# Reading the interface of a minibinder and an excisionase family protein

Our target is an excisionase family DNA binding protein from Chitinophaga: MESIQIVSLSVAELQQMLDKCAQDAANKAVAHIMAVKHDPNEELTVADLADMFHCSKHTIYRRIKGHKISTVKVGRDIAVKRKFLDLIKKPVVTDK

We start from this 64-residue minibinder: SPSPKEEAQSVIDRFRRKVDNGGKRLVKEVMFFIGKEFIERGKKEGEDVSELTRELEALKRRIQ

Modelled complex:
């Protein structure tokens, strides 16, 4: 849309909006792939999830803890089952 | 903060490594679509993403 109302934003607010746009791209990609039937028990490591959601491993750990998602060990890594991807994509409310 | 083209380049670099290392198909498929989304955003902002598009499609053909 060409008509844009200019709103005064702090640097932190602008950075949050930019981070949200990047996260939105990853969430769209995951949603597109989730429409294709895959094994719901496939195990995805934290590294796999960080790649899939275009975020840091720390963000993935926070979401696993915050949503109380069951994990399993895969070598030195922890992993979650594919069926929990809808929970992983949701941010956690950790500060307020 | 990174432009859409810069984001696409970053994702494509990580996608290439995931393909080279034999990563999971589901993960590689998602990384392809993230790259595609950032390429489309770069096009909308007038960025030249022709080389990134070619790289992304070459990697897509290597998904196993």
């Amino acid at each position: 849309m060409e008509s844009i109302q200019i709103v005064s934003l702090s640097v932190a607010e602008l950075q949050q909006m930019l981070d949200k746009c990047a996260q939105d791209a990853a969430n769209k990609a995951v949603a597109h792939i989730m429409a294709v039937k895959h094994d719901p028990n496939e195990e995805l490591t934290v590294a796999d999830l960080a790649d899939m959601f275009h975020c840091s491993k720390h963000t993935i750990y926070r979401r696993i803890k915050g949503h109380k998602i069951s994990t399993v060990k895969v070598g030195r890594d922890i992993a979650v089952k594919r069926k929990f991807l809808d929970l992983i994509k949701k941010p956690v409310v950790t500060d307020k | 903060s990174p432009s859409p083209k810069e984001e696409a380049q970053s994702v494509i670099d990580r996608f290439r490594r995931k393909v080279d290392n034999g990563g999971k198909r589901l993960v590689k498929e998602v990384m392809f679509f993230i790259g595609k989304e950032f390429i489309e955003r770069g096009k909308k902002e007038g960025e030249d993403v022709s080389e990134l598009t070619r790289e992304l499609e070459a990697l897509k053909r290597r998904i196993q």

The site has a helical face, where target A22, A25, A26 and A29 lead toward I33 and nearby M52. Beside it, the target offers H54 and the acidic D48 and D51. The binder lays its second helix along the alanines, while its first helix meets the histidine and the acids.

Every structure here is predicted, and every outcome is computed from those structures rather than measured. We compare each mutant with the reference, the best design so far.

## The helical face and its edges

With R14E and I34K, the binder may well hold the target far less avidly, the prediction says. In the reference, binder R14 pairs with target D51, and binder I34 rests on target A26 and A29. The mutant cannot be placed reliably, but an acid facing an acid and a charge among alanines both look costly.

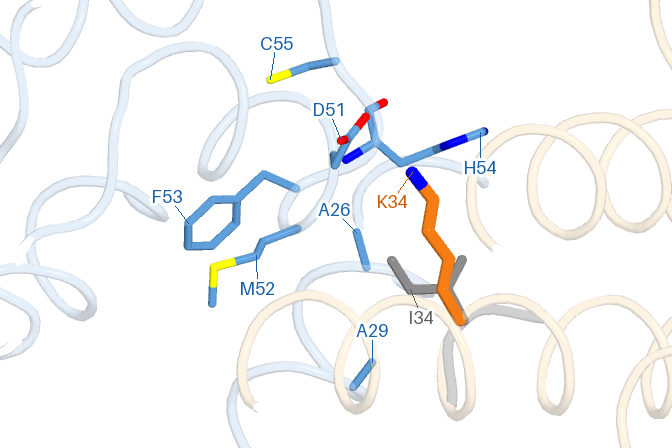
I34K laid onto the earlier pose near target A26 and A29, with the old side chain gray, the new one orange and target residues blue. The close-ups each come from a single predicted structure, whose polar contacts are dashed; the text counts only contacts that most of the models share.

The complex with the S1D, I34L mutant is predicted to be tighter, so this becomes our reference. Binder L34 keeps target A26 and trades A29 for A25 and H54. The binder's first residue leaves target L18 and approaches the like-charged D19, which hardly looks helpful, though we cannot separate the two effects.

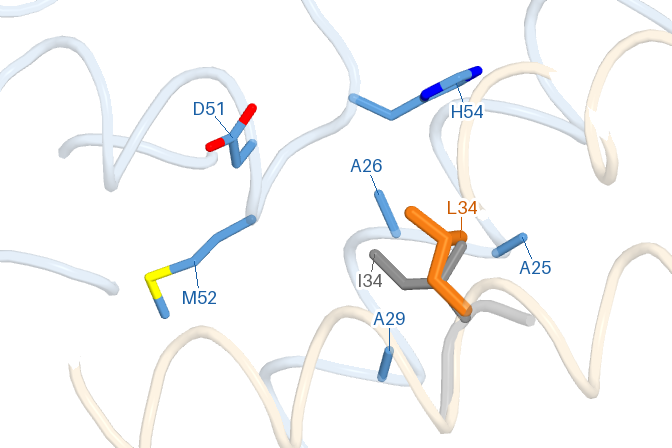
I34L beside target A25, A26, A29 and H54.

If we introduce L26D and V30S, binding is expected to weaken sharply. Binder L26 and V30, early in the second helix, both lean on target I33 and M52. No dependable pose emerges; presumably these polar replacements cover that greasy patch poorly.

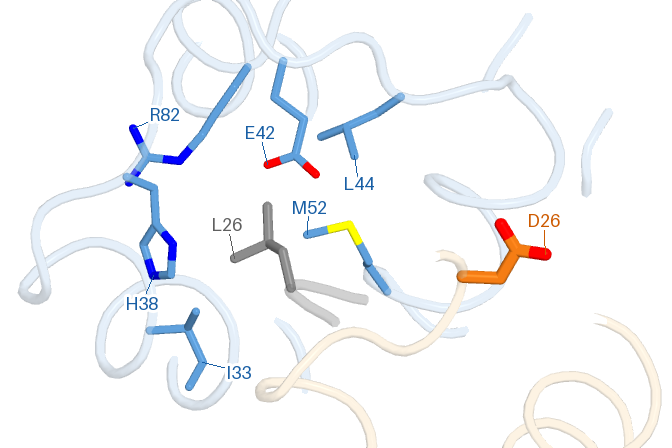
L26D laid onto the earlier pose, among target I33, L44, M52 and R82.

For D1K with F38I, the predicted consequence is a loss of affinity. Binder K1 finds no lasting partner. Binder F38 spans target A22, A25 and H54, whereas isoleucine reaches only A22, suggesting that the ring's breadth is useful.

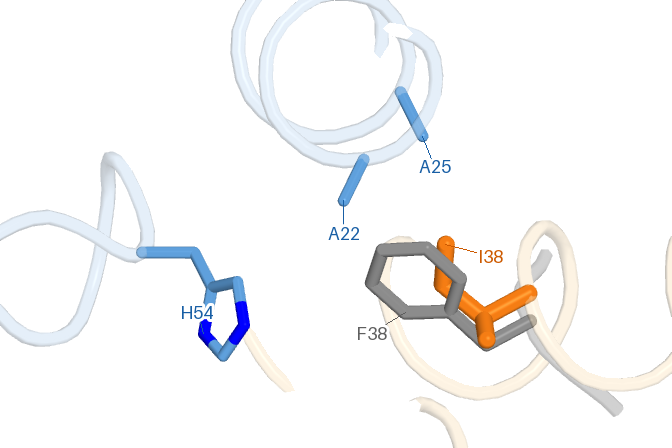
F38I facing target A22, A25 and H54.

The modelled interaction of the E7N, V30A mutant gains strength, and we carry both forward. Binder N7 keeps the hydrogen bond to target H54 without glutamate's charge. Binder A30 still touches target I33 and M52 but gives up A29 and V30. The contacts alone don't explain this gain.

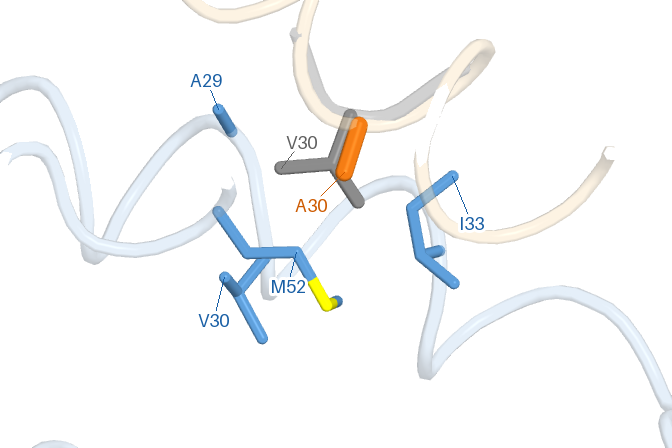
V30A against target A29, V30, I33 and M52.

## Along the second helix

Predicted binding after F38A and R41K is much weaker. Alanine loses the ring's contacts with the target. Binder R41 pairs with target D24, covers A25 and hydrogen-bonds to the backbone of D19 and C21; lysine merely grazes C21. Keeping the charge apparently doesn't preserve arginine's contacts.

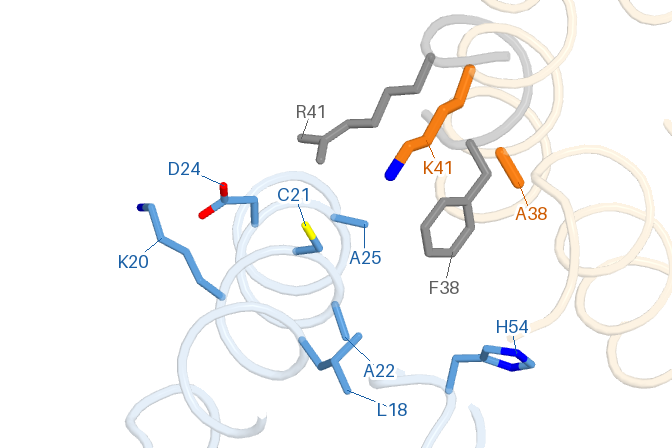
R41K and F38A near target C21, A22, D24 and A25.

With M31D, E37K and E45I, we expect the binder to hold on far less avidly, and it has no trustworthy pose. Binder M31 lies against target D51, so aspartate could be repelled there. Binder E37 rests on target A25, where lysine might be repelled by nearby K28. Binder E45 only brushes target K20.

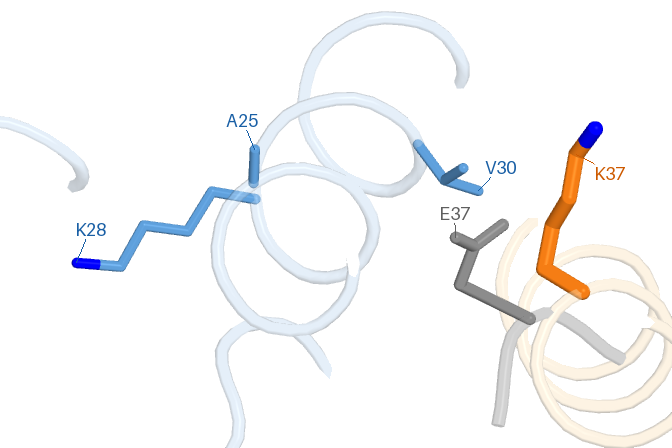
E37K near target A25 and K28.

The complex with the A30L, F33Q mutant is computed to be much looser. Yet binder L30 adds target A29 and V30, and binder Q33 keeps the ring's partners, target A29, H32 and I33. Crowding, or a polar amide replacing aromatic surface, could be responsible; the contacts don't settle it.

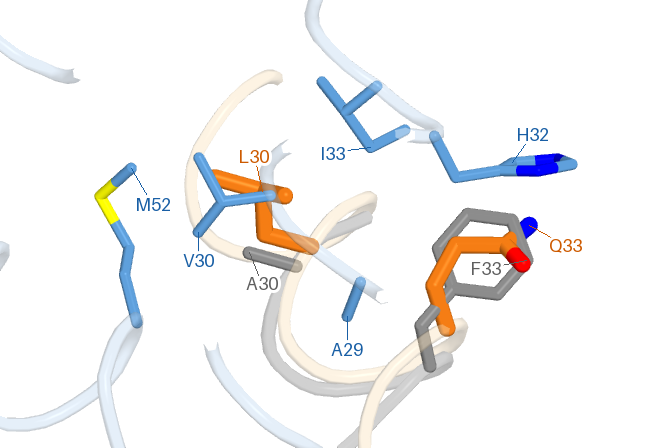
A30L and F33Q against target A29, H32, I33 and M52.

If V27M and R41Y go in, predicted binding weakens. Binder M27 touches target D48 and M52, just as valine does, although binder K18 loses its salt bridge to target D48. Tyrosine reduces arginine's network to packing against target C21, so lost polar contacts may contribute.

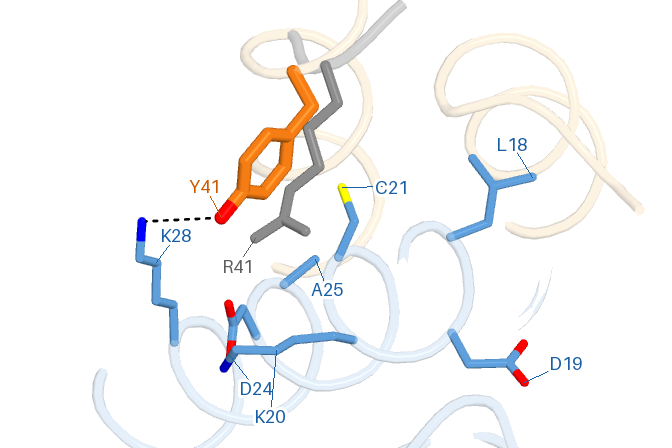
R41Y near target D19, C21, D24 and A25.

## The pocket by target R82 and the polar flanks

For K24N, L26Y and F33Y together, the computed consequence is a gain in affinity, and all three join the reference. In the binder's loop, N24 hydrogen-bonds to target E42, replacing lysine's links to E43 and D48. Binder Y26 keeps most of leucine's packing and adds hydrogen bonds to target R82 and the backbone of I33, plausibly suiting a greasy pocket with a polar rim. Binder Y33 retains phenylalanine's partners.

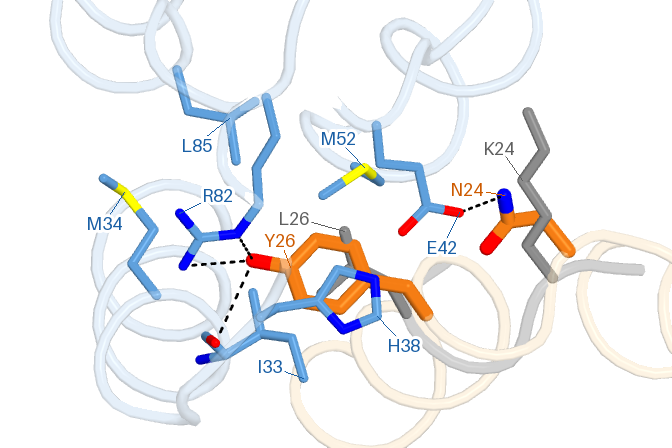
L26Y and K24N among target I33, H38, E42 and R82.

The interaction of the N7L, Y33M, R41Y mutant loses a great deal of predicted strength. Binder L7 cannot make asparagine's hydrogen bond to target H54, binder M33 lets go of target A29, and binder Y41 abandons target D24 and A25. Any of these could matter.

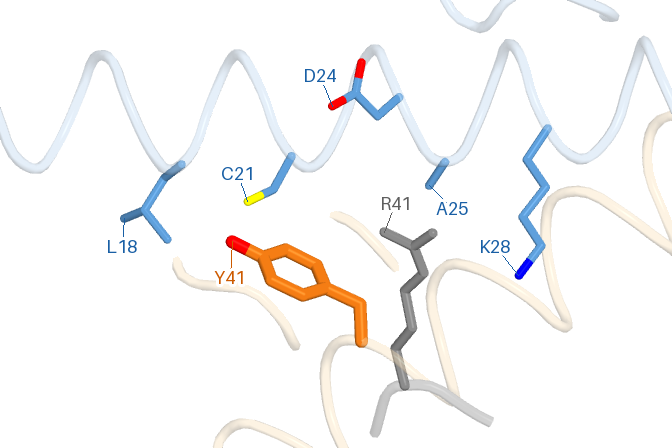
R41Y beside target C21, D24, A25 and K28.

Binding after Y26K and R41N is modelled as far weaker. Binder K26 pairs with target E42, but sacrifices tyrosine's packing and sits near the positive target R82. A salt bridge seems poor compensation for an emptied pocket. Binder N41, meanwhile, retains only target C21.

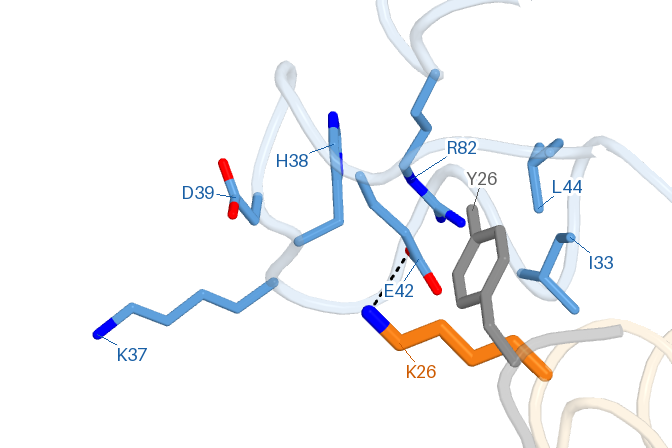
Y26K among target I33, H38, E42 and R82.

With R14E and Y33H, the binder is predicted to bind far less avidly. Binder R14 engages target D51 and H54, while binder Y33 covers target A29, H32 and I33. Without a reliable pose we can only infer, but repulsion from target D51 fits both mutants containing R14E.

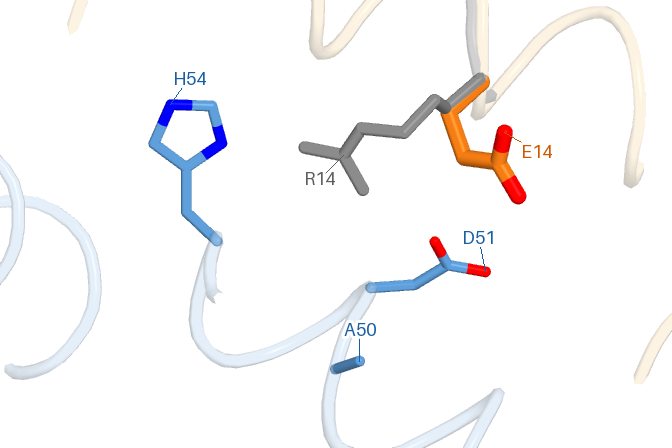
R14E laid onto the earlier pose, near target A50, D51 and H54.

## The amino terminus and the central contacts

The complex with the D1S, E45L mutant is predicted to be tighter, and we keep both substitutions. Binder D1 has no settled partner, whereas serine touches target L18 and hydrogen-bonds to D19 and the backbone of Q15. Neither residue at binder position 45 makes lasting contact. Elsewhere, binder E37 gains a salt bridge to target K28, while binder R41 loses its bridge to target D24.

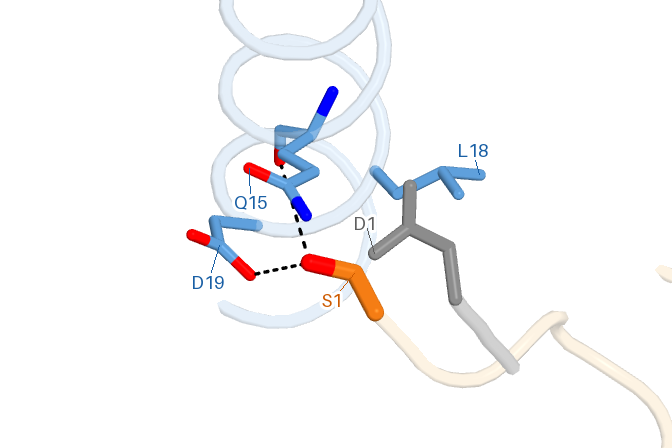
D1S beside target Q15, L18 and D19.

If we introduce N7L and A30S, binding is expected to weaken. Binder L7 exchanges the hydrogen bond to target H54 for packing against A22. Binder S30 keeps alanine's neighbours, target I33 and M52, but its hydroxyl may be ill suited to their nonpolar surfaces.

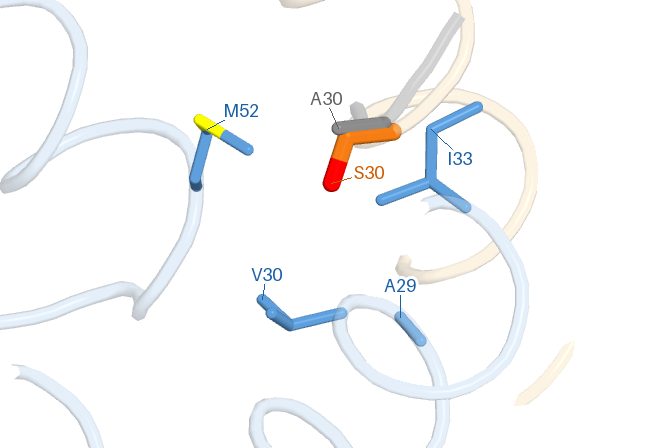
A30S facing target I33 and M52.

For Y26S, E37F and F38Y, the modelled consequence is a large loss of affinity. Binder S26 hydrogen-bonds to target E42 and R82 but no longer fills the pocket. Binder F37 keeps glutamate's packing without the bridge to target K28. Binder Y38 gains a hydrogen bond to the backbone of target A22 and loses H54. The new bonds apparently cannot repay the losses.

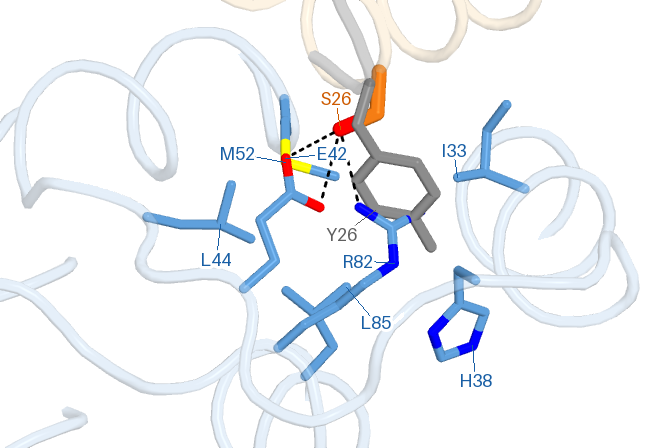
Y26S among target I33, E42, M52 and R82.

The predicted interaction of the V27L, E37R mutant loses much of its strength, and its placement is uncertain. Binder V27 fits against target D48 and M52, where leucine may be too bulky. Binder E37 pairs with target K28, so arginine would probably turn attraction into repulsion.

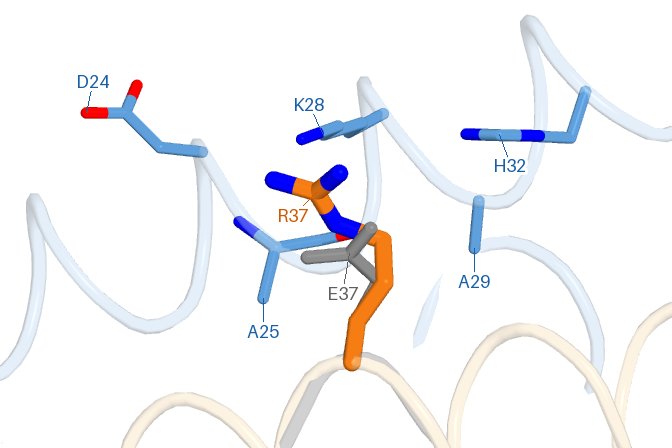
E37R laid onto the earlier pose, near target A25, K28 and A29.

## What this target wants

Our best design carries E7N, K24N, L26Y, V30A, F33Y, I34L and E45L, with serine restored at position 1. Its modelled interface is confident, and its predicted binding is far better than at the start.

Here is its sequence: SPSPKENAQSVIDRFRRKVDNGGNRYVKEAMFYLGKEFIERGKKLGEDVSELTRELEALKRRIQ

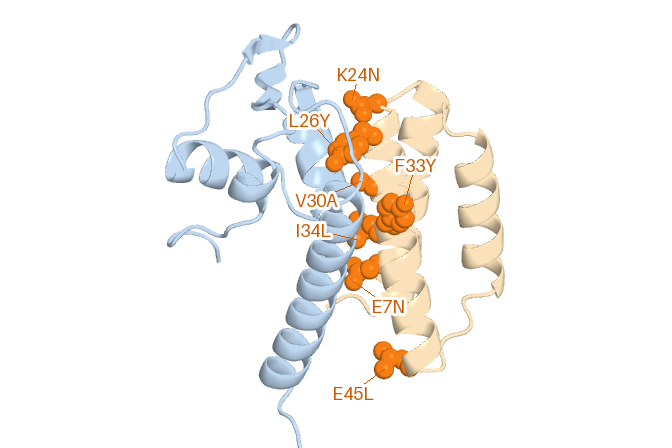
The final complex, with the target pale blue, the binder pale orange and side chains that differ from the start as orange spheres.

Since substitutions always come together, our lessons about single positions are inferences. Along the binder's second helix, the predictions favor tyrosine at 26 in the pocket by target R82, compact nonpolar residues at 27 and 30, and an aromatic ring at 33. Binder L34 and F38 cover the target's alanines and H54, while binder M31 lies against target D51.

Around that core, they favor matched polar partners: binder R14 and K18 at the target's acidic patch, binder E37 opposite target K28, and arginine at 41 along target C21, D24 and A25. Binder S1, N7 and N24 supply neutral hydrogen-bonding groups.

They disfavor reversing the charge at binder 14 or 37, putting charges into the nonpolar core, shrinking 26 or 38, and replacing R41.